# Mutating a minibinder against a copper-transporting P-type ATPase

The target is a copper-transporting P-type ATPase from Pseudomonadota, a protein that pumps copper across membranes. The sequence used here may represent a single domain.

Target sequence: MITFEVNDMTCGHCVSTITKALKATDKDARVAIDLASHRVQVEPTSADAEELAEAIKDAGYTPVPVQAGPTAPDKLAGSCCGNCH

Starting minibinder, 93 residues: SPKSAEEILEEIFKDSEEFYKTIERLAGVSLGETYRRLEELKKNPTAEGLIAAADAGFMRYSKAVGPAPQEVLDQNLRIHDKIDAFVEALKNQ

Predicted structure:
Amino acid sequence: MITFEVNDMTCGHCVSTITKALKATDKDARVAIDLASHRVQVEPTSADAEELAEAIKDAGYTPVPVQAGPTAPDKLAGSCCGNCH
Amino acid sequence: SPKSAEEILEEIFKDSEEFYKTIERLAGVSLGETYRRLEELKKNPTAEGLIAAADAGFMRYSKAVGPAPQEVLDQNLRIHDKIDAFVEALKNQ
Repeated sequence: MITFEVNDMTCGHCVSTITKALKATDKDARVAIDLASHRVQVEPTSADAEELAEAIKDAGYTPVPVQAGPTAPDKLAGSCCGNCH
Repeated sequence: SPKSAEEILEEIFKDSEEFYKTIERLAGVSLGETYRRLEELKKNPTAEGLIAAADAGFMRYSKAVGPAPQEVLDQNLRIHDKIDAFVEALKNQ
């Protein structure tokens, strides 16, 4: 599950444009969009996060990746990641 | 043969009513006021009005439930695609 925050997605037309762009990039992806919180959730089948973000950008919107899953493994679990001291 | 603007418009209203029914079913809400506004729109349809009608339904879902699932997104996309086709048909007639 990849989640983007798209703060300039303000209407259902924006939603339709973003939906179309994501499906054009990964036609079998599962998409869920929350217009009130400006969140776009994608379960991809063939695309990665960078390809999906570029699709949203090409549609004219500004995606910001949101860490919806465990984000700690590289920063928190490894307390020695350059900031151990 | 290509669809007329009037044929596309009728499809948009049918799809918009289906959209509202889907939202009521999935979100467990009543859209009575939203249906009333859609009926008023039929008297003097505009592209902006059709967009606003779809957006009202979508926002109602979003506020009641949160993330809209694929069924809601697909219906929203169909409506907006047909609104675009309606605008194009008006330009060519």

The target's site combines a helical face (Gly12, His13, Val15, Ser16, Lys20) with a strand (Val31 to Asp34) and the adjoining Leu35 and Ala36. The binder covers it with helix 3, helix 4 and the loop between them.

Every structure and outcome below is computed, with no experimental measurement behind it. Each candidate is built on and compared with the running best, initially the starting design.

## K63G+L73K+D81T

After K63G+L73K+D81T, predicted affinity is far lower. In the starting binder, Lys63 on helix 3 grazes the target's Ala36. On helix 4, Leu73 rests against the target's Val31, Ala32 and Ile33, and Asp81 forms a salt bridge with its Lys20. The candidate cannot be placed reliably. Burying a charge, removing the salt bridge and loosening a helix with glycine could all contribute.

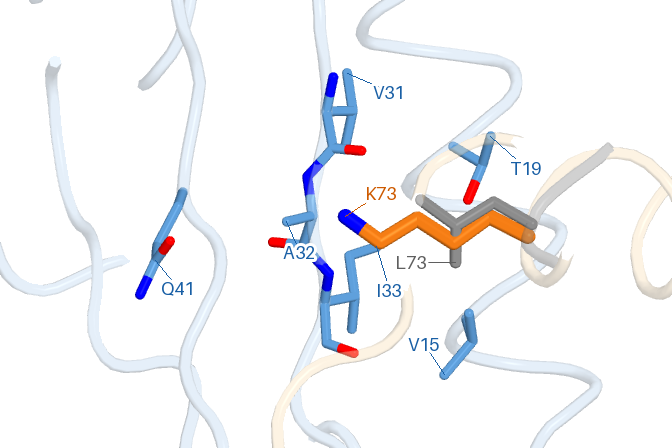
L73K overlaid on the earlier pose near target Val31, Ala32 and Ile33, with the old side chain gray, the new one orange and target residues blue. Here and below, any dashes link polar atoms that lie close in one sampled model; some don't hold up in repeat predictions, and the text doesn't count them.

## L73Y

L73Y is flagged as probably binding far more loosely than the running best. Leucine's contacts with the target's Val31, Ala32 and Ile33 give way to an uncertain binding geometry. This patch likely has room for an aliphatic side chain but not a rigid ring tipped with a hydroxyl.

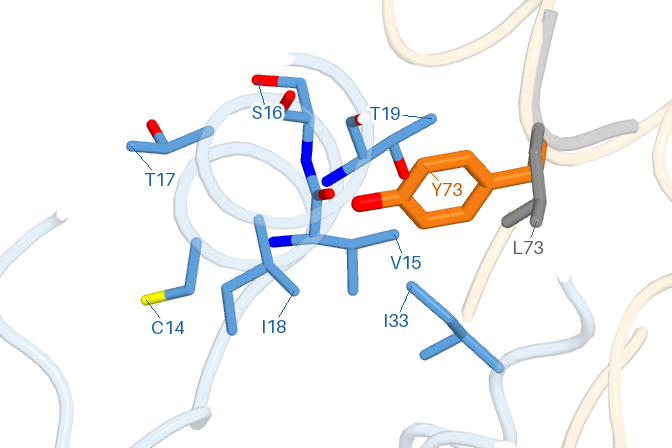
L73Y overlaid on the earlier pose, near target Val15, Thr19 and Ile33.

## D55Q+Q70I+N76Y

When D55Q+Q70I+N76Y enters the running best, modelled binding is greatly weakened. The binder's Gln55 and Tyr76 still hydrogen-bond to the backbone of target Gly12, but Asp55's bond to target His13 disappears. Nonpolar Ile70 cannot reproduce Gln70's bond to the target's Val31 backbone, and binder Ser62 loses bonds to target Asp34 and Ala36. New packing appears, though apparently too little to repay these polar losses.

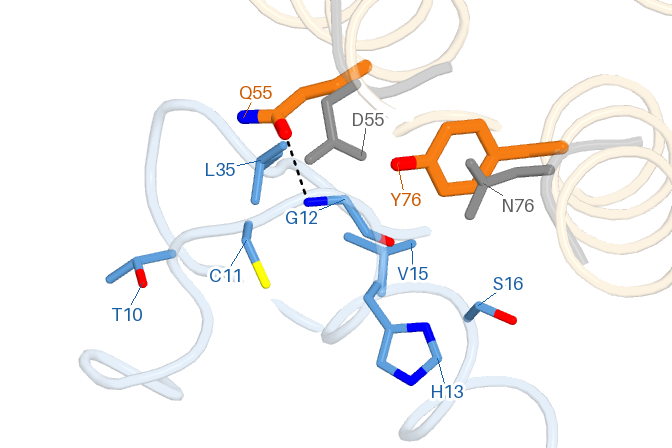
D55Q and N76Y beside target Cys11, Gly12, His13 and Val15.

## K63E+Q70M+L73R

Once K63E+Q70M+L73R is introduced, the predicted interaction weakens sharply, and no dependable pose emerges. Glu63 reverses a binder charge near target Ala36, Met70 removes the amide that bonded to target Val31, and Arg73 brings charge to leucine's nonpolar patch. Their individual costs cannot be separated.

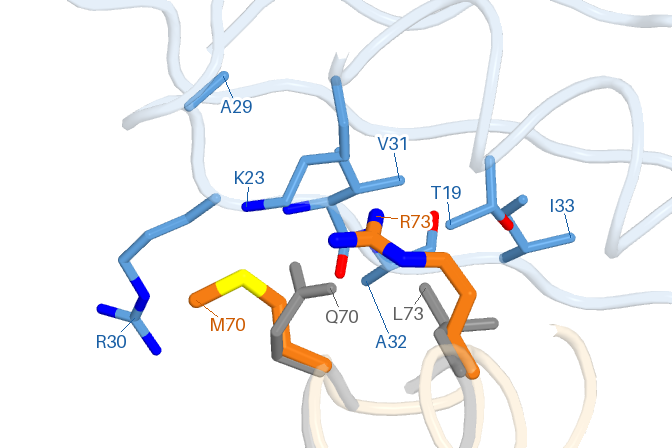
L73R and Q70M overlaid on the earlier pose, near target Lys23 and Val31 to Ile33.

## A68S

After A68S, computed affinity is lower. Ala68, in the binder's loop, shares a backbone-to-backbone hydrogen bond with target Ile33. Serine keeps it and adds another to the same backbone, so the contacts do not explain the decline. An extra hydrogen bond need not be a net gain, since polar groups give up water to form it.

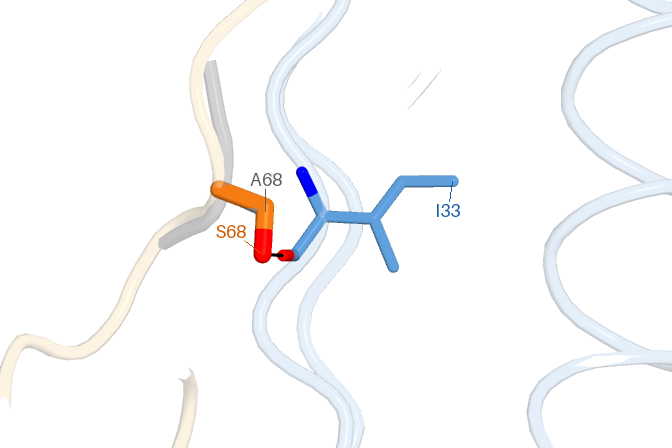
A68S beside target Ile33.

## H80W

H80W is flagged as probably tighter than the running best and is carried forward. On binder helix 4, tryptophan covers the same target residues as histidine: Gly12, His13 and Ser16. Its larger ring plausibly buries more of the surface that glycine leaves open. The gain comes even though binder Ser62 loses its hydrogen bonds to target Asp34, Leu35 and Ala36.

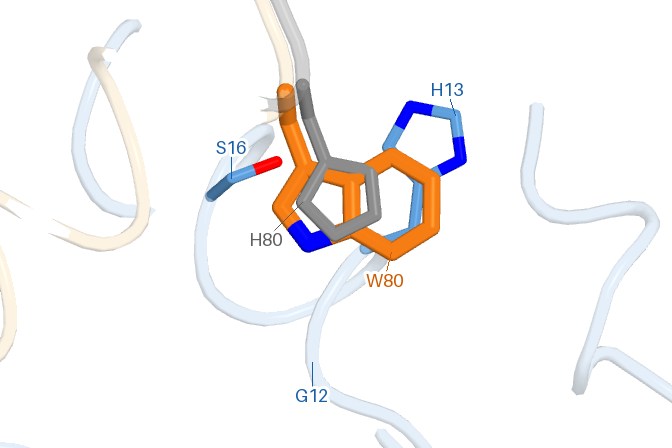
H80W against target Gly12, His13 and Ser16, with the old binder overlaid on the new pose.

## D55Q+M59A+L73I

When D55Q+M59A+L73I is introduced, predicted binding is much weaker. Binder helix 3 gives up Asp55's hydrogen bond to target Gly12 and Met59's contact with target Leu35, and neither replacement makes a lasting contact. Ile73 touches the target's Thr19 and Ile33 but leaves its Val31 and Ala32. The damage may be spread across both helices.

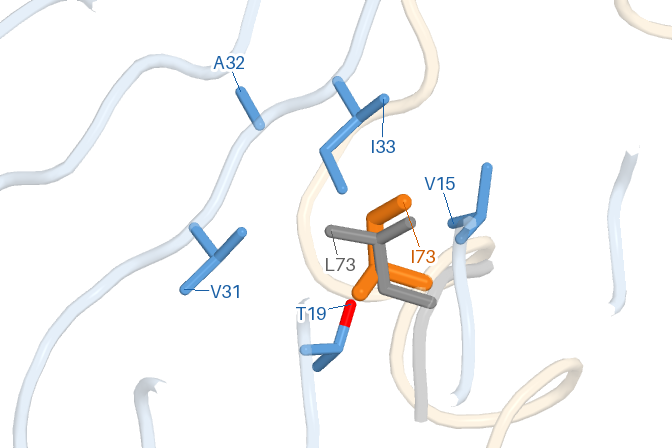
L73I among target Val15, Thr19 and Val31 to Ile33.

## P67L

Once P67L is introduced, the modelled interaction strengthens, and the running best becomes H80W+P67L. Proline in the binder's loop rests only on target Asp34, whereas leucine lies along Ala32, Ile33 and Asp34. The longer nonpolar side chain probably helps by covering more of the strand.

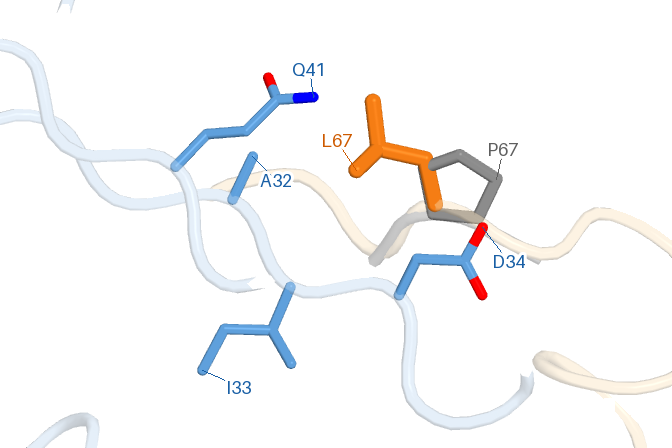
P67L beside target Ala32, Ile33, Asp34 and Gln41.

## F58V

After F58V, expected affinity is lower. Phe58 on binder helix 3 spans the target's Gly12, Val15 and Leu35, while valine reaches only Leu35. New contacts from binder Ser62 and Leu67 do not compensate, suggesting that this position needs enough length to reach the target's helical face.

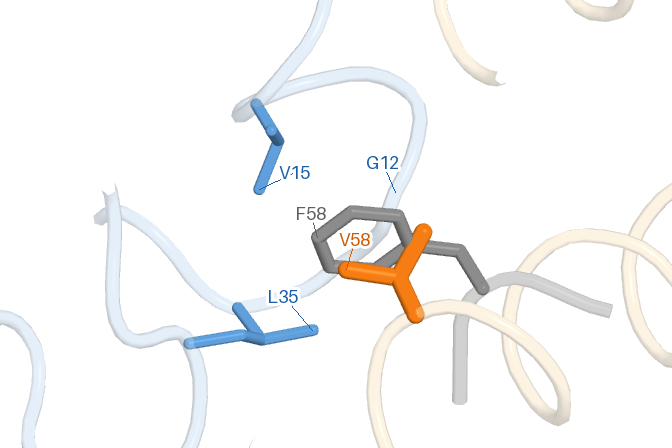
F58V with target Gly12, Val15 and Leu35.

## Q70H

Q70H is flagged as probably looser than the running best. Gln70, on binder helix 4, hydrogen-bonds to the backbone of target Val31. Histidine bonds there through its own backbone and leans on target Arg30, while binder Asp74 gains a salt bridge with target Lys23. These contacts offer no clear reason for the loss, although glutamine's flexible amide may suit the strand better.

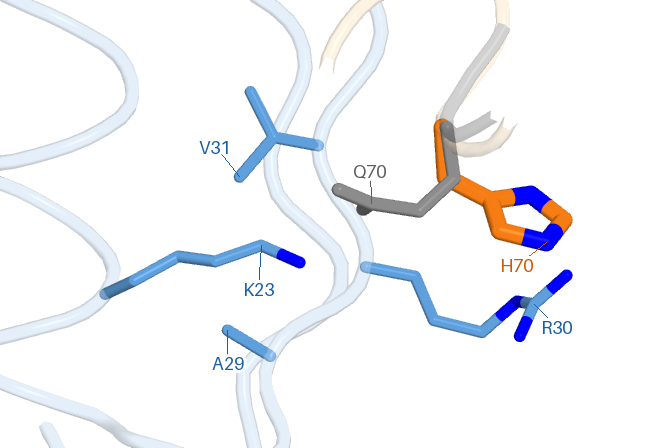
Q70H near target Lys23, Arg30 and Val31.

## L67W+A68Y+W80S

When L67W+A68Y+W80S enters the running best, computed binding is severely weakened, and the binder's placement becomes uncertain. Two large rings may crowd the loop where it meets the target's Ala32 to Asp34, while serine is probably too small to cover the target helix as Trp80 did.

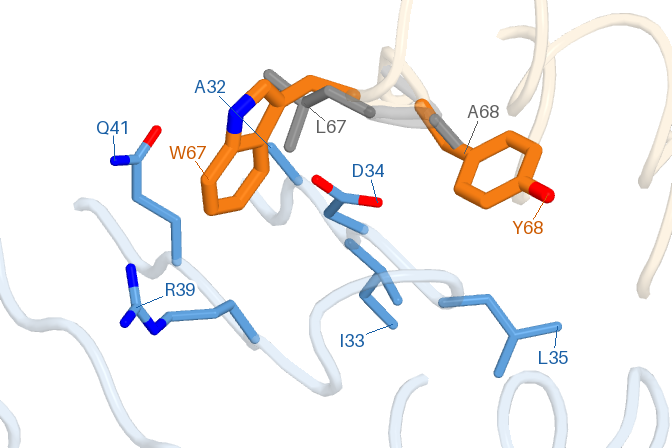
L67W and A68Y near target Ala32 to Leu35, Arg39 and Gln41.

## L73Y with Leu67 and Trp80 present

Once L73Y is introduced into this newer background, the predicted interaction again weakens drastically. No trustworthy pose replaces leucine's fit against the target's Val31 to Ile33. The gains elsewhere do not rescue tyrosine, which supports a local limit on size or shape.

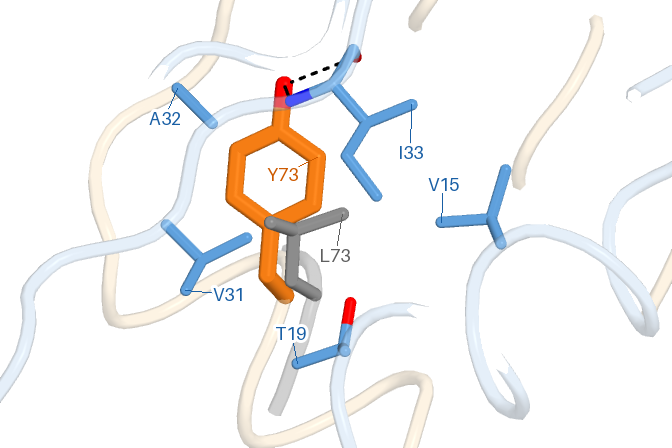
L73Y among target Val15, Thr19 and Val31 to Ile33.

## A68V

After A68V, modelled affinity is lower. The backbone bond to target Ile33 survives and binder Leu67 gains contact with target Gln41, so lost contacts are not the explanation. As with serine, the loop may simply accommodate this side chain less comfortably than alanine's methyl group.

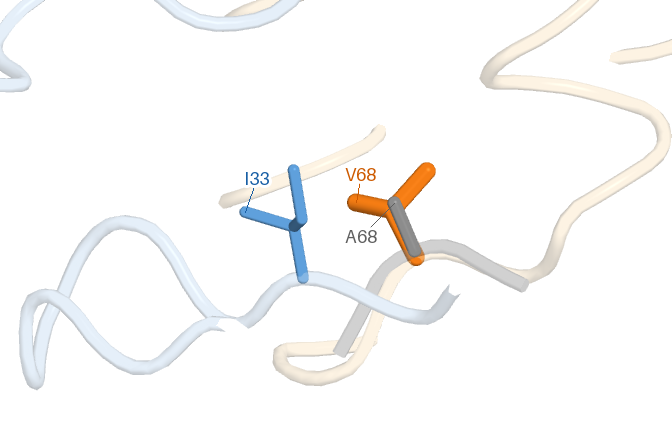
A68V beside target Ile33.

## G66R+Q70Y+W80S

G66R+Q70Y+W80S is flagged as probably far looser, with no reliable bound arrangement. In the running best, loop residue Gly66 skims the target's Ile33 to Leu35, Gln70 bonds to its Val31 and Trp80 covers its helix. Added bulk along the strand and lost bulk at the helix are both plausible causes.

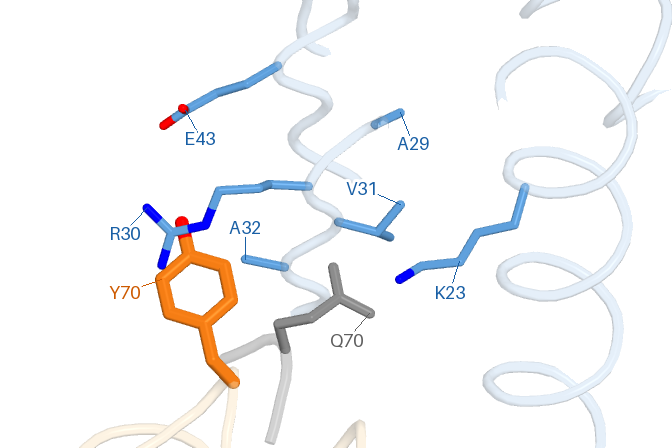
Q70Y near target Lys23, Ala29 to Ala32 and Glu43.

## F58M

When F58M is introduced, predicted binding is essentially unchanged, so the running best keeps phenylalanine. Methionine reaches the same target residues, Gly12, Val15 and Leu35. Binder Met59 and Ser62 gain contacts, while Leu77 loses touch with target Ser16. Set beside valine's result, this suggests that reach matters more here than aromaticity.

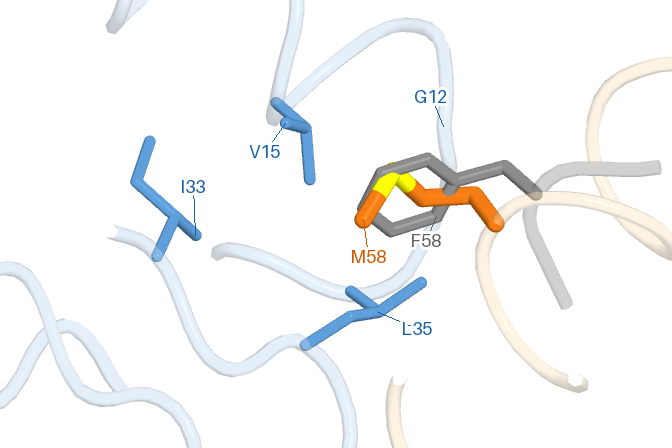
F58M with target Gly12, Val15, Ile33 and Leu35.

## L67I

Once L67I is introduced, the computed interaction stays about the same, and leucine is retained. Isoleucine keeps the contacts with target Ala32 and Asp34 but drops Ile33. Either branched side chain seems to cover the strand adequately.

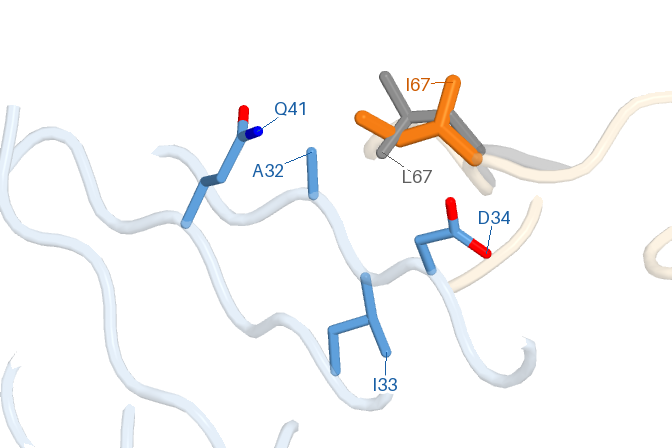
L67I beside target Ala32 to Asp34 and Gln41, with the old binder overlaid on the new pose.

## A68G

After A68G, predicted affinity is far lower. Glycine could in principle make alanine's backbone bond to target Ile33, yet the candidate settles into no convincing pose. Its flexibility may disorder the loop. Together with the serine and valine results, this suggests that alanine offers a useful balance of restraint and small size.

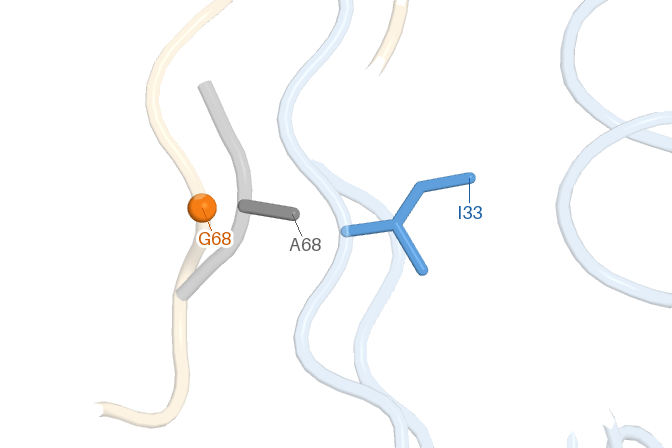
A68G beside target Ile33.

## F58M+K63R+L77T

F58M+K63R+L77T is flagged as probably tighter and becomes the running best. Binder Met58 preserves the contacts with target Gly12, Val15 and Leu35. Arg63 brushes target Ala36, where lysine had no persistent contact, and Thr77 meets target Ser16 and Lys20 as leucine did. Binder Met59 also gains contact with target Ala36, and Ser62 nestles against target Leu35 and bonds to its backbone.

Because F58M alone is neutral, the gain presumably involves the other mutations or the combination. Threonine may suit its polar neighbours better than leucine, but no candidate isolates that effect.

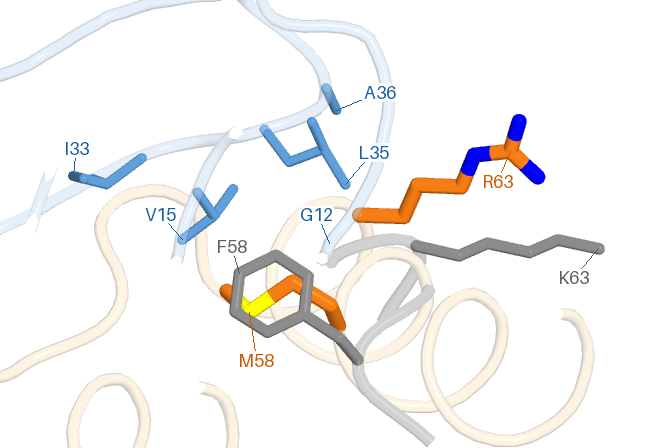
F58M and K63R with target Gly12, Val15, Leu35 and Ala36.

## The resulting design

The best design overall carries F58M+K63R+P67L+L77T+H80W. It is predicted to bind far better than the starting design, and its interface is modelled with confidence.

Final sequence: SPKSAEEILEEIFKDSEEFYKTIERLAGVSLGETYRRLEELKKNPTAEGLIAAADAGMMRYSRAVGLAPQEVLDQNTRIWDKIDAFVEALKNQ

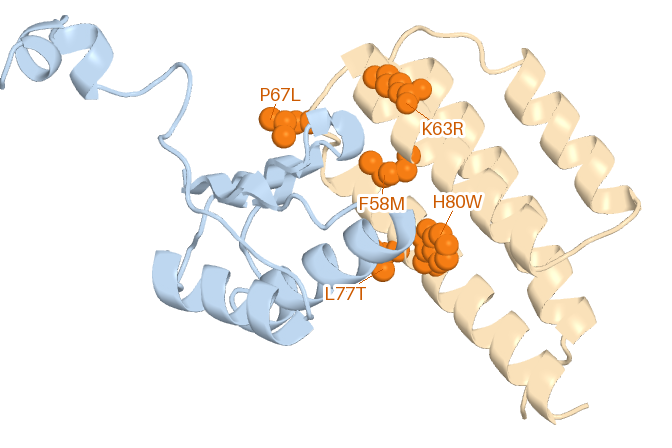
The final complex, with the target pale blue, the binder pale orange and side chains that differ from the start as orange spheres.

## What this target wants from a binder

Along the target's strand, the predictions favor aliphatic packing alongside hydrogen bonds to the backbone. In the binder, that means leucine or isoleucine at 67, alanine at 68, glutamine at 70 and leucine at 73.

At the target's helical face, they favor a broad tryptophan ring at binder position 80 and a long nonpolar side chain, methionine or phenylalanine, at 58 to bridge across to target Leu35. Binder Met59 and Ser62 help cover the target's Leu35 and Ala36. Polar contacts complete the modelled interface: binder Asp55 and Asn76 bond to target Gly12, Asp84 to target His13, and Asp81 pairs with target Lys20. The binder's Arg63 and Thr77 are supported only together, alongside Met58.

The predictions argue most strongly against tyrosine at binder position 73 and glycine at 68, and also against serine or valine at 68, valine at 58 and histidine at 70. Charge at 73, bulky loop residues, glutamine at 55 and serine at 80 deserve caution too, though they appear only in combinations that fare poorly.